# Nanobody mutations at the sheet of ribosomal protein S6

A tryptophan, the only one in the target sequence, sits on a beta strand among a mixture of greasy and charged side chains. The target is 30S ribosomal protein S6 from a marine sediment metagenome, and the binder is a nanobody. All structures and binding effects here are computed, not measured.

Target: MRRYEMMMITDSTLGEKEQEDLVSKVKDIISKYDAELYSIDKWGEKKLAYSIKGYDIGTYYVLFFSGSNELIEELKRVLKITEGIIRFRIFRREDLEKVE

Starting nanobody: QVQLQESGGGLVQPGGSLRLSCAASGSIDNIFNMGWYRQAPGKQREQVATILGSGRTFYADSVKGRFTISRDNAKNTVYLQMNSLKPEDTAVYYCNAESVDDGLTPSKSWGQGTQVTVSS

Structure prediction before any mutation:
Amino acid sequence: MRRYEMMMITDSTLGEKEQEDLVSKVKDIISKYDAELYSIDKWGEKKLAYSIKGYDIGTYYVLFFSGSNELIEELKRVLKITEGIIRFRIFRREDLEKVE
Amino acid sequence: QVQLQESGGGLVQPGGSLRLSCAASGSIDNIFNMGWYRQAPGKQREQVATILGSGRTFYADSVKGRFTISRDNAKNTVYLQMNSLKPEDTAVYYCNAESVDDGLTPSKSWGQGTQVTVSS
């Protein structure tokens, strides 16, 4: 099974509930594809070095999970059009696929 | 940029123990993973252990049960406790840190390496 890290920056001006809804949206997609979410690391609010899509402040998350190519395509499709997601990137972690 | 300083390497007999340390300094606020790799002469560098920002740990099969990675977030320092050392653990051990910028472009930083030699 392929392993991935996803990093995302969310709109820090959203309330805590809206932030949780964004994270839950990602979790729901991962679950829908029978993938395993291993961890989420929330960094909290950070001032961005420059405005991104008009945002000056963002909240960083790093997720580690396994999944199929179909999961990755769906995550990209949904998050690209999701309000409150400033930026995200998904990286395959081949180094973590053969270790436990 | 991140600077990494390793310490704790040395010569040890089979069955012995060593503890490696790696302190990160510089632009440390966006480090999301830290870990240890090793390279024996004539071999490719291989992953030994990784600790994620969440605290989740991963180990190569060859060291699982013998090595423990841990970190002190307040000091941005990662440790590798190496027990029950074997001659095949002989290598230069490199600390690594992964960090991101605002564009979510990851970069890896490496230490200079510390030699571990396991010999009778």

Numbering runs sequentially along each chain, without an antibody scheme. The tryptophan is target Trp43, and it shares the sheet with Glu5, Met7, Phe64 and Arg89. All three of the nanobody's binding loops, CDR1 to CDR3, reach the target. Each mutant is compared with the working design, the best nanobody so far.

## Threonine in place of Leu52, glutamine in place of Gly103

Leu52 in CDR2 rests on target Phe64, and the backbone of Gly103 in CDR3 hydrogen-bonds to target Arg89. The double mutant ranks worse. Gln103 bonds to target Arg87 instead, while Thr52 finds no lasting partner. Lost hydrophobic contact is a plausible cost, though either mutation could be responsible.

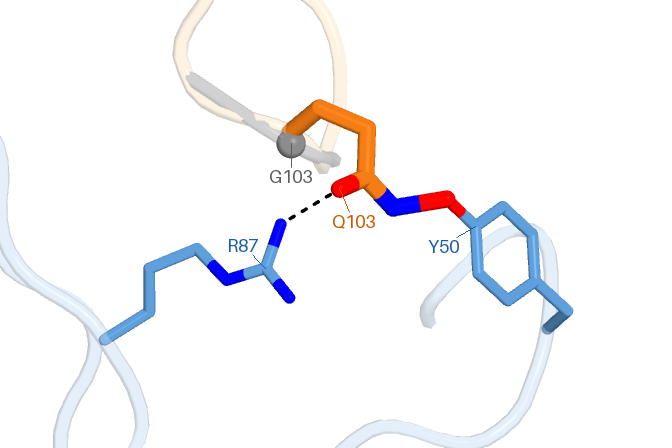
Glutamine (orange) in place of Gly103 (gray), with target Tyr50 and Arg87 in blue. Only one of the repeated predictions is pictured each time, with dashes for its possible hydrogen bonds; only those that persist from model to model count as bonds in the text.

## Isoleucine in place of Phe32, valine in place of Asp102

Phe32 in CDR1 lies against target Glu5, Met7, Trp43 and Val62. Asp102 in CDR3 touches target Leu48 and Ala49 and hydrogen-bonds to Tyr60 and the Ala49 backbone. Predicted affinity decreases. Ile32 no longer reaches Glu5 or Met7, and Val102 loses the Ala49 bond, so both may contribute.

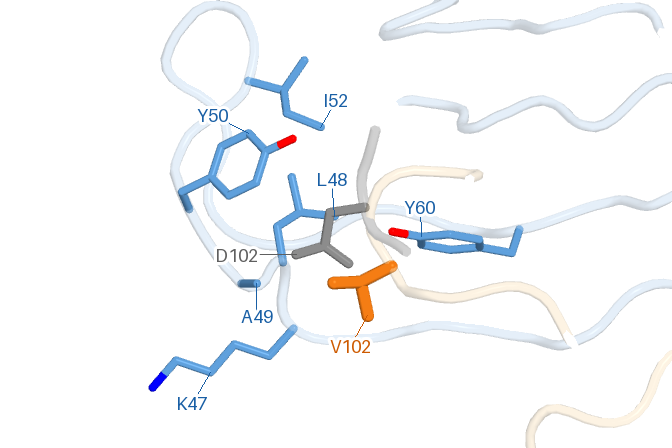
Valine in place of Asp102, near target Leu48, Ala49 and Tyr60.

## Arginine in place of Ile31, lysine in place of Arg56

Ile31 in CDR1 only grazes target Trp43, and Arg56 in CDR2 leans on target Tyr38. The pair is computed to be strongly unfavorable. No reliable binding mode emerges, so contacts cannot tell us which mutation matters or why.

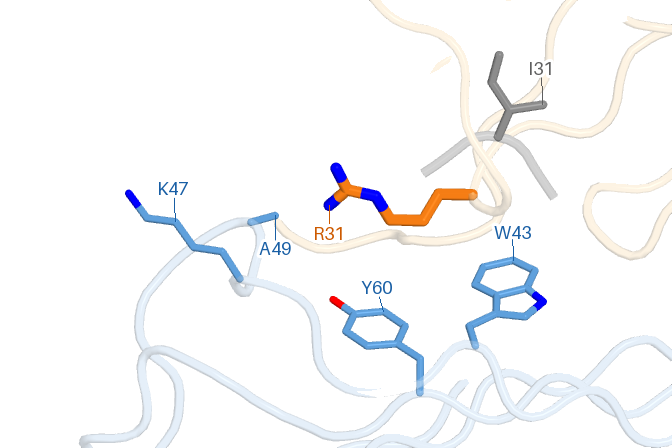
Arginine in place of Ile31, near target Trp43, Lys47 and Tyr60.

## Serine in place of Asp101

Asp101 in CDR3 has no persistent contact with the target. The mutant ranks about the same and is not kept. Serine makes no contact either, and although neighboring Asp102 loses some interactions, the charge at 101 appears dispensable.

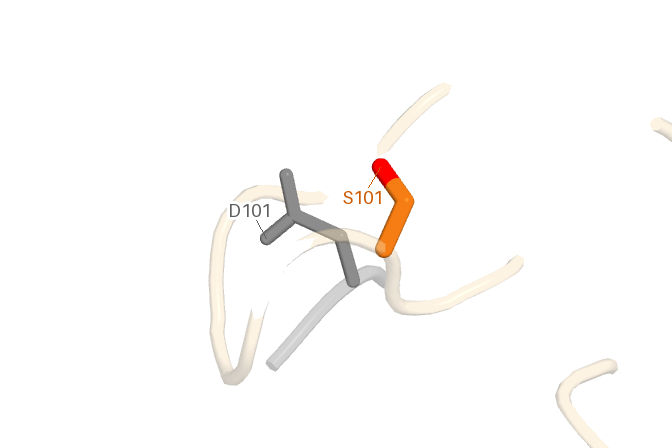
Serine in place of Asp101, with no target residue close enough to show.

## Alanine in place of Glu98

Glu98 in CDR3 forms a salt bridge with target Arg93. With alanine, predicted affinity decreases sharply, and the complex cannot be modelled with confidence. A methyl group offers arginine no countercharge, which suggests that this ion pair helps position the nanobody.

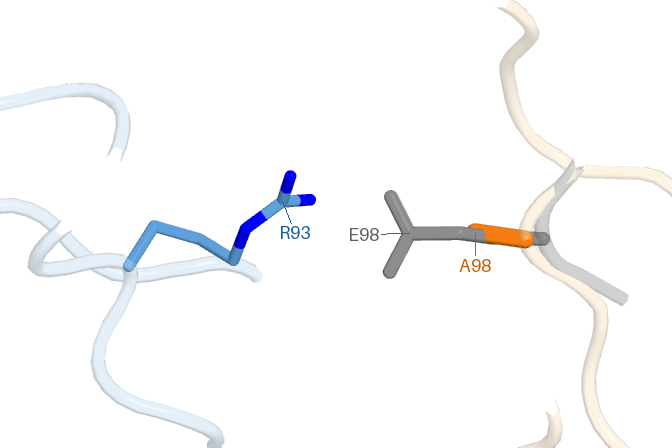
Alanine in place of Glu98, superposed on the working design's pose beside target Arg93.

## Asparagine in place of Leu104

Leu104 in CDR3 nestles among target Met7, Ile9, Tyr60, Arg87, Phe88 and Arg89. The mutant ranks far worse, and its placement on the target is uncertain. Asparagine is close to leucine in size, but its amide would probably give up water for little return in this largely nonpolar pocket.

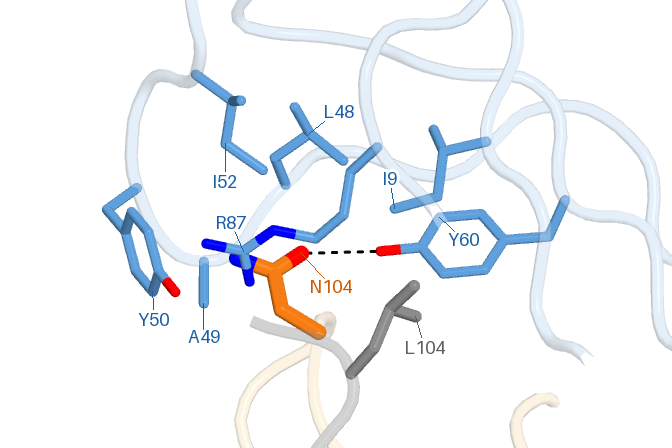
Asparagine in place of Leu104, near target Ile9, Tyr60 and Arg87.

## Phenylalanine in place of Gly53

Gly53 in CDR2 just brushes target Asp41. The mutation is computed to be favorable, and this mutant becomes the working design. The new ring lies against target Asp41 and Trp43, although binder Ser54 loses its hydrogen bond to target Ser39. The likely gain is burial of surface that glycine, lacking a side chain, leaves uncovered.

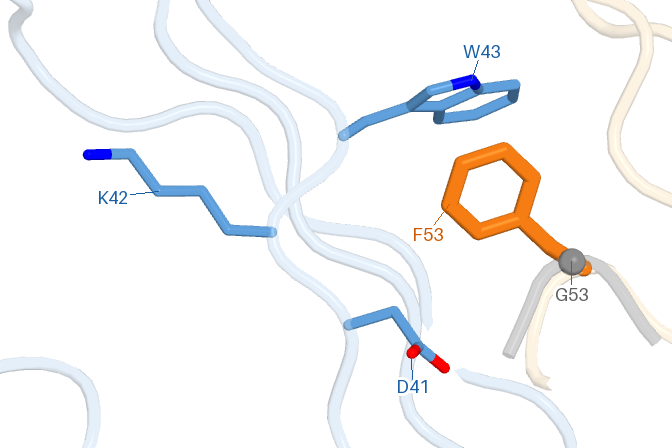
Phenylalanine in place of Gly53, beside target Asp41, Lys42 and Trp43.

## Threonine in place of Ile28 and of Ser107

Neither Ile28 in CDR1 nor Ser107 in CDR3 holds a contact with the target. Predicted affinity is essentially unchanged, and the working design stays. Both threonines also remain out of contact, as expected of positions peripheral to the interface.

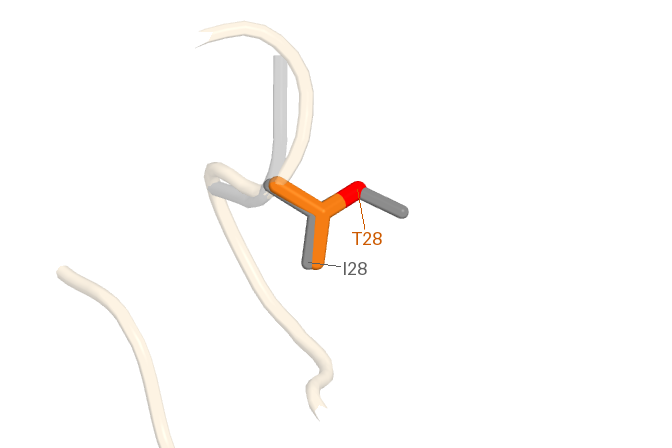
Threonine in place of Ile28, with no target residue near enough to draw.

## Isoleucine in place of Val100

Val100 in CDR3 sits against target Met7 and Trp43. The mutant ranks worse. Isoleucine touches the same residues, so the contacts do not explain the decline. Perhaps the space is already full and an extra carbon crowds it.

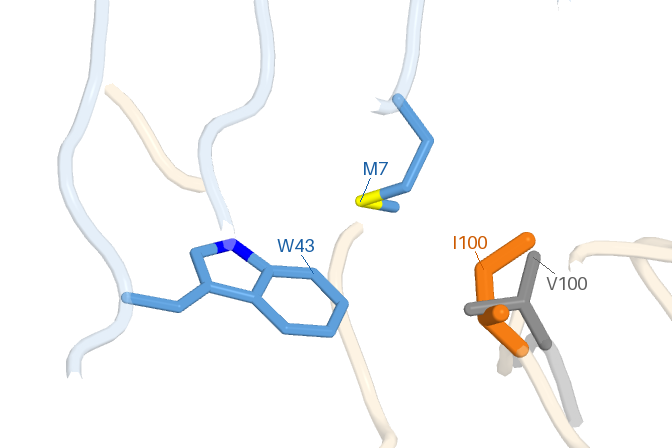
Isoleucine in place of Val100, against target Met7 and Trp43.

## Asparagine in place of Phe32

In the working design, Phe32 of CDR1 covers target Glu5, Met7 and Trp43. Asparagine is computed to be highly unfavorable. It hydrogen-bonds to Glu5 and still touches Trp43, but leaves Met7, as isoleucine does. A new hydrogen bond seems a poor exchange for a broad aromatic face.

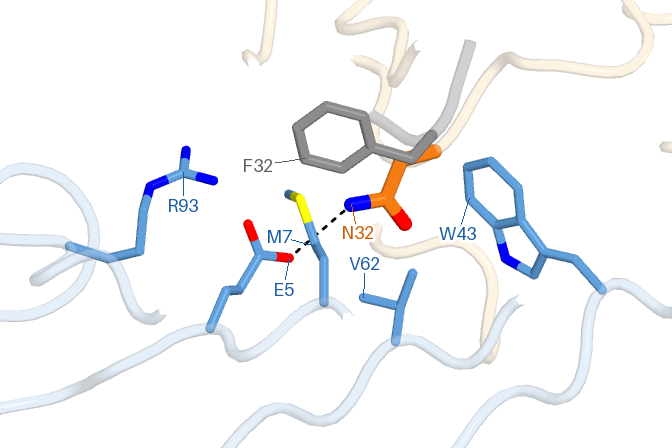
Asparagine in place of Phe32, near target Glu5, Met7 and Trp43.

## Glutamate in place of Asn33, aspartate in place of Gly103

Asn33 in CDR1 hydrogen-bonds to target Glu5, while Gly103 in CDR3 now lightly touches target Arg87 and Arg89. Predicted affinity decreases steeply, and no dependable pose results. Glu33 might repel Glu5, or the loop might need glycine's flexibility, since both mutants that replace Gly103 lose ground. The pairing leaves this unresolved.

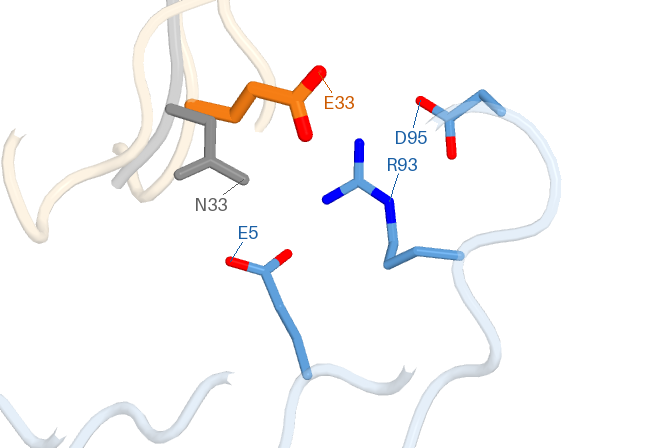
Glutamate in place of Asn33, superposed on the working design's pose near target Glu5, Arg93 and Asp95.

## Phenylalanine in place of Leu104

Leu104 fills the target pocket around Met7, Ile9 and Tyr60, and its backbone bonds to target Arg89. This mutant ranks much worse. Phenylalanine keeps all of leucine's partners, so contacts alone say little. Taken with asparagine, the result suggests that the pocket selects for shape as well as hydrophobicity.

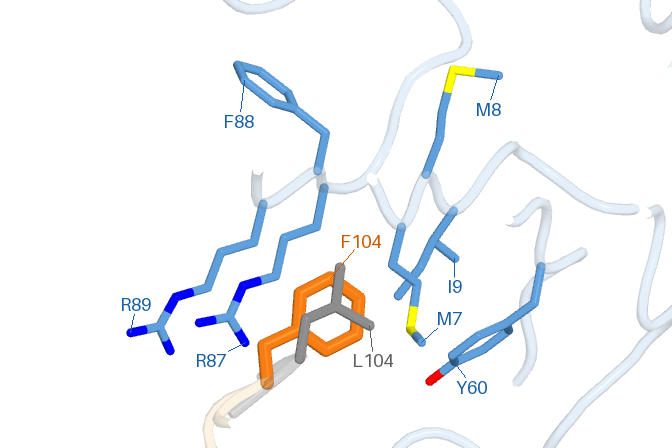
Phenylalanine in place of Leu104, among target Met7, Ile9, Tyr60 and Arg89.

## Lysine in place of Asp102, phenylalanine in place of Leu104

Asp102 in CDR3 hydrogen-bonds to the backbone of target Ala49, while Leu104 occupies its pocket. The combination is computed to be very unfavorable. Lys102 lies along target Ala49 and Tyr50 without that bond, and Phe104 retains the pocket contacts. Phe104 alone carries a large penalty, so we learn only that lysine does not rescue it.

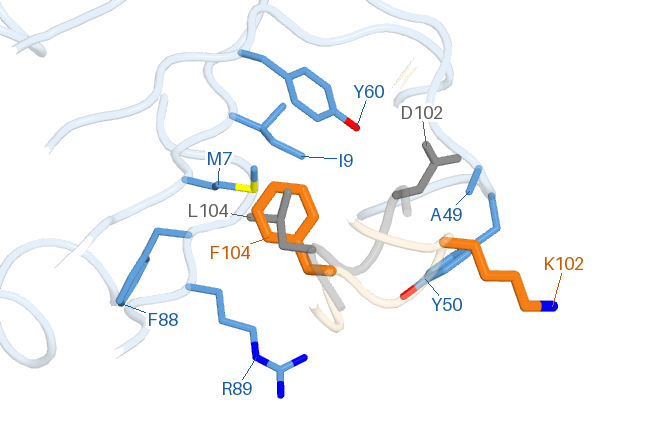
Lysine in place of Asp102 and phenylalanine in place of Leu104, near target Met7, Ala49, Tyr50 and Tyr60.

## Arginine in place of Asp29, leucine in place of Val100

The backbone of Asp29 in CDR1 bonds to target Lys46, and Val100 in CDR3 contacts target Met7 and Trp43. Predicted affinity decreases greatly. Arg29 brings a positive charge close to Lys46, while Leu100 keeps valine's partners. Repulsion and crowding are both plausible, and the latter would agree with the isoleucine mutant.

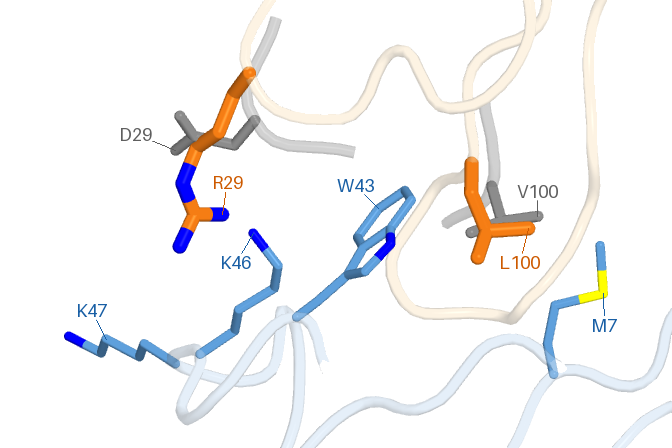
Arginine in place of Asp29 and leucine in place of Val100, near target Lys46, Met7 and Trp43.

## Valine in place of Thr57

Thr57 in CDR2 makes only glancing contact with target Glu100. The mutation is computed to be neutral and is not carried forward. Valine, of similar shape, is just as marginal, so the hydroxyl probably contributes little.

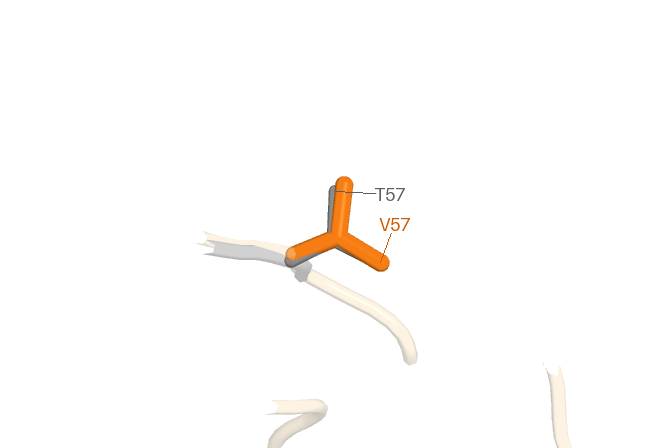
Valine in place of Thr57, with no target residue close enough to appear.

## Serine in place of Asn30, isoleucine in place of Arg56

Asn30 in CDR1 hydrogen-bonds to target Lys46, and Arg56 in CDR2 lies across target Tyr38 and Phe64. Predicted affinity increases, and both mutations join Phe53 in the working design. Ser30 merely skims target Trp43, while Ile56 keeps only Tyr38, so added contacts are not the explanation. A compact nonpolar side chain may suit the tyrosine ring better than a flexible charged one, but neither mutation is tested alone.

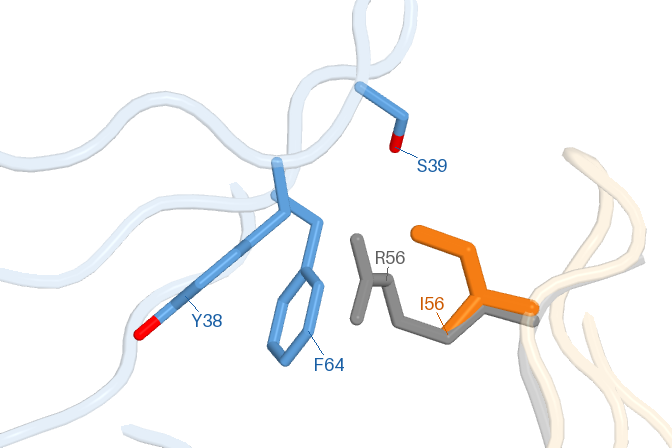
Isoleucine in place of Arg56, near target Tyr38, Ser39 and Phe64.

## Lysine in place of Pro106

Pro106 in CDR3 rests against target Phe91. The mutant ranks worse. Lysine keeps that contact and forms a salt bridge with target Glu5, but it also approaches target Arg93, and binder Phe32 loses touch with Glu5. Repulsion and the loss of proline's rigidity may outweigh the new ion pair.

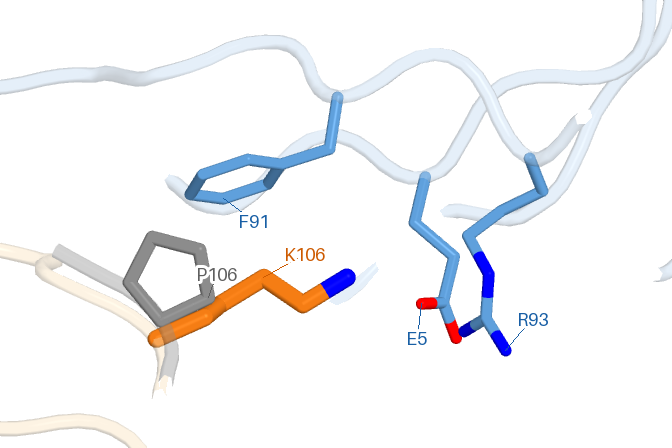
Lysine in place of Pro106, among target Glu5, Phe91 and Arg93.

## Tyrosine in place of Phe58

Phe58 in CDR2 is surrounded by target Phe64, Leu96, Val99 and Glu100. Adding a hydroxyl is computed to be unfavorable. Tyr58 keeps Leu96 and picks up target Lys98, but loses the others. The ring probably shifts to accommodate its polar tip.

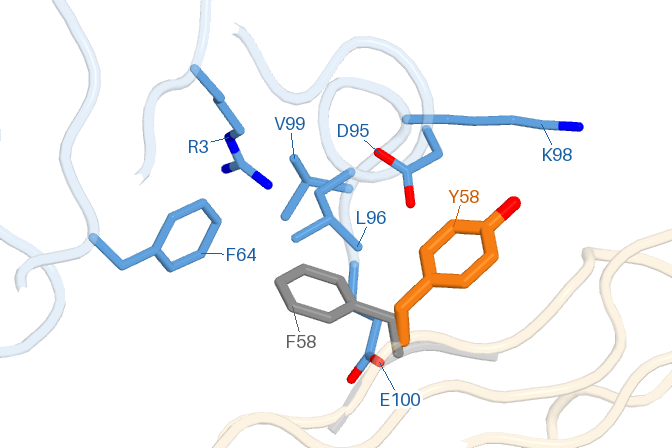
Tyrosine in place of Phe58, near target Phe64, Leu96, Lys98 and Val99.

## The resulting design

The best design overall has serine in place of Asn30, phenylalanine in place of Gly53 and isoleucine in place of Arg56. It ranks far better than the starting nanobody, with a confidently predicted interface.

Final nanobody: QVQLQESGGGLVQPGGSLRLSCAASGSIDSIFNMGWYRQAPGKQREQVATILFSGITFYADSVKGRFTISRDNAKNTVYLQMNSLKPEDTAVYYCNAESVDDGLTPSKSWGQGTQVTVSS

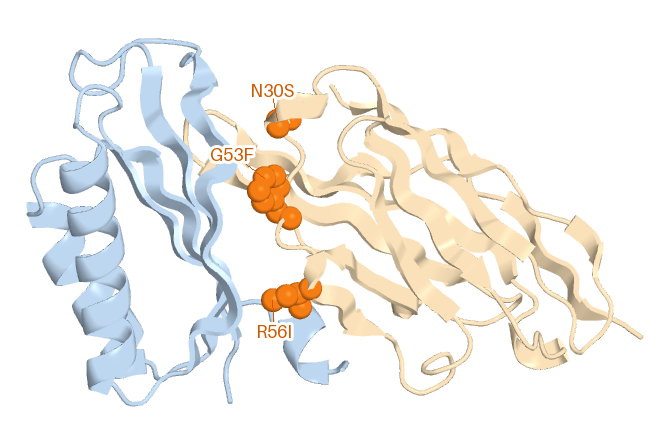
The final complex, with the target pale blue, the nanobody pale orange and the side chains that differ from the start as orange spheres.

## What this target wants from a binder

The predictions favor close-fitting nonpolar side chains across the sheet. Around target Trp43 and Met7, that means phenylalanines at binder positions 32 and 53 and a compact valine at 100. The target pocket lined by Met7, Ile9 and Tyr60 prefers leucine at binder 104, and the patch at target Phe64 and Leu96 prefers phenylalanine at binder 58. Isoleucine at 56 with serine at 30 is favored as a pair.

Among polar contacts, the best supported is the salt bridge from binder Glu98 to target Arg93. Binder Asn33, Asp102 and Gly103 also make hydrogen bonds, but their individual value is untested. Binder positions 28, 57, 101 and 107 tolerate the modest mutations tried.

The predictions argue against polar groups at binder 32, 58 and 104, extra bulk at 100 and 104, and lysine in place of Pro106. More tentatively, they discourage placing a charge beside a like charge on the target, even when an opposite charge is also within reach.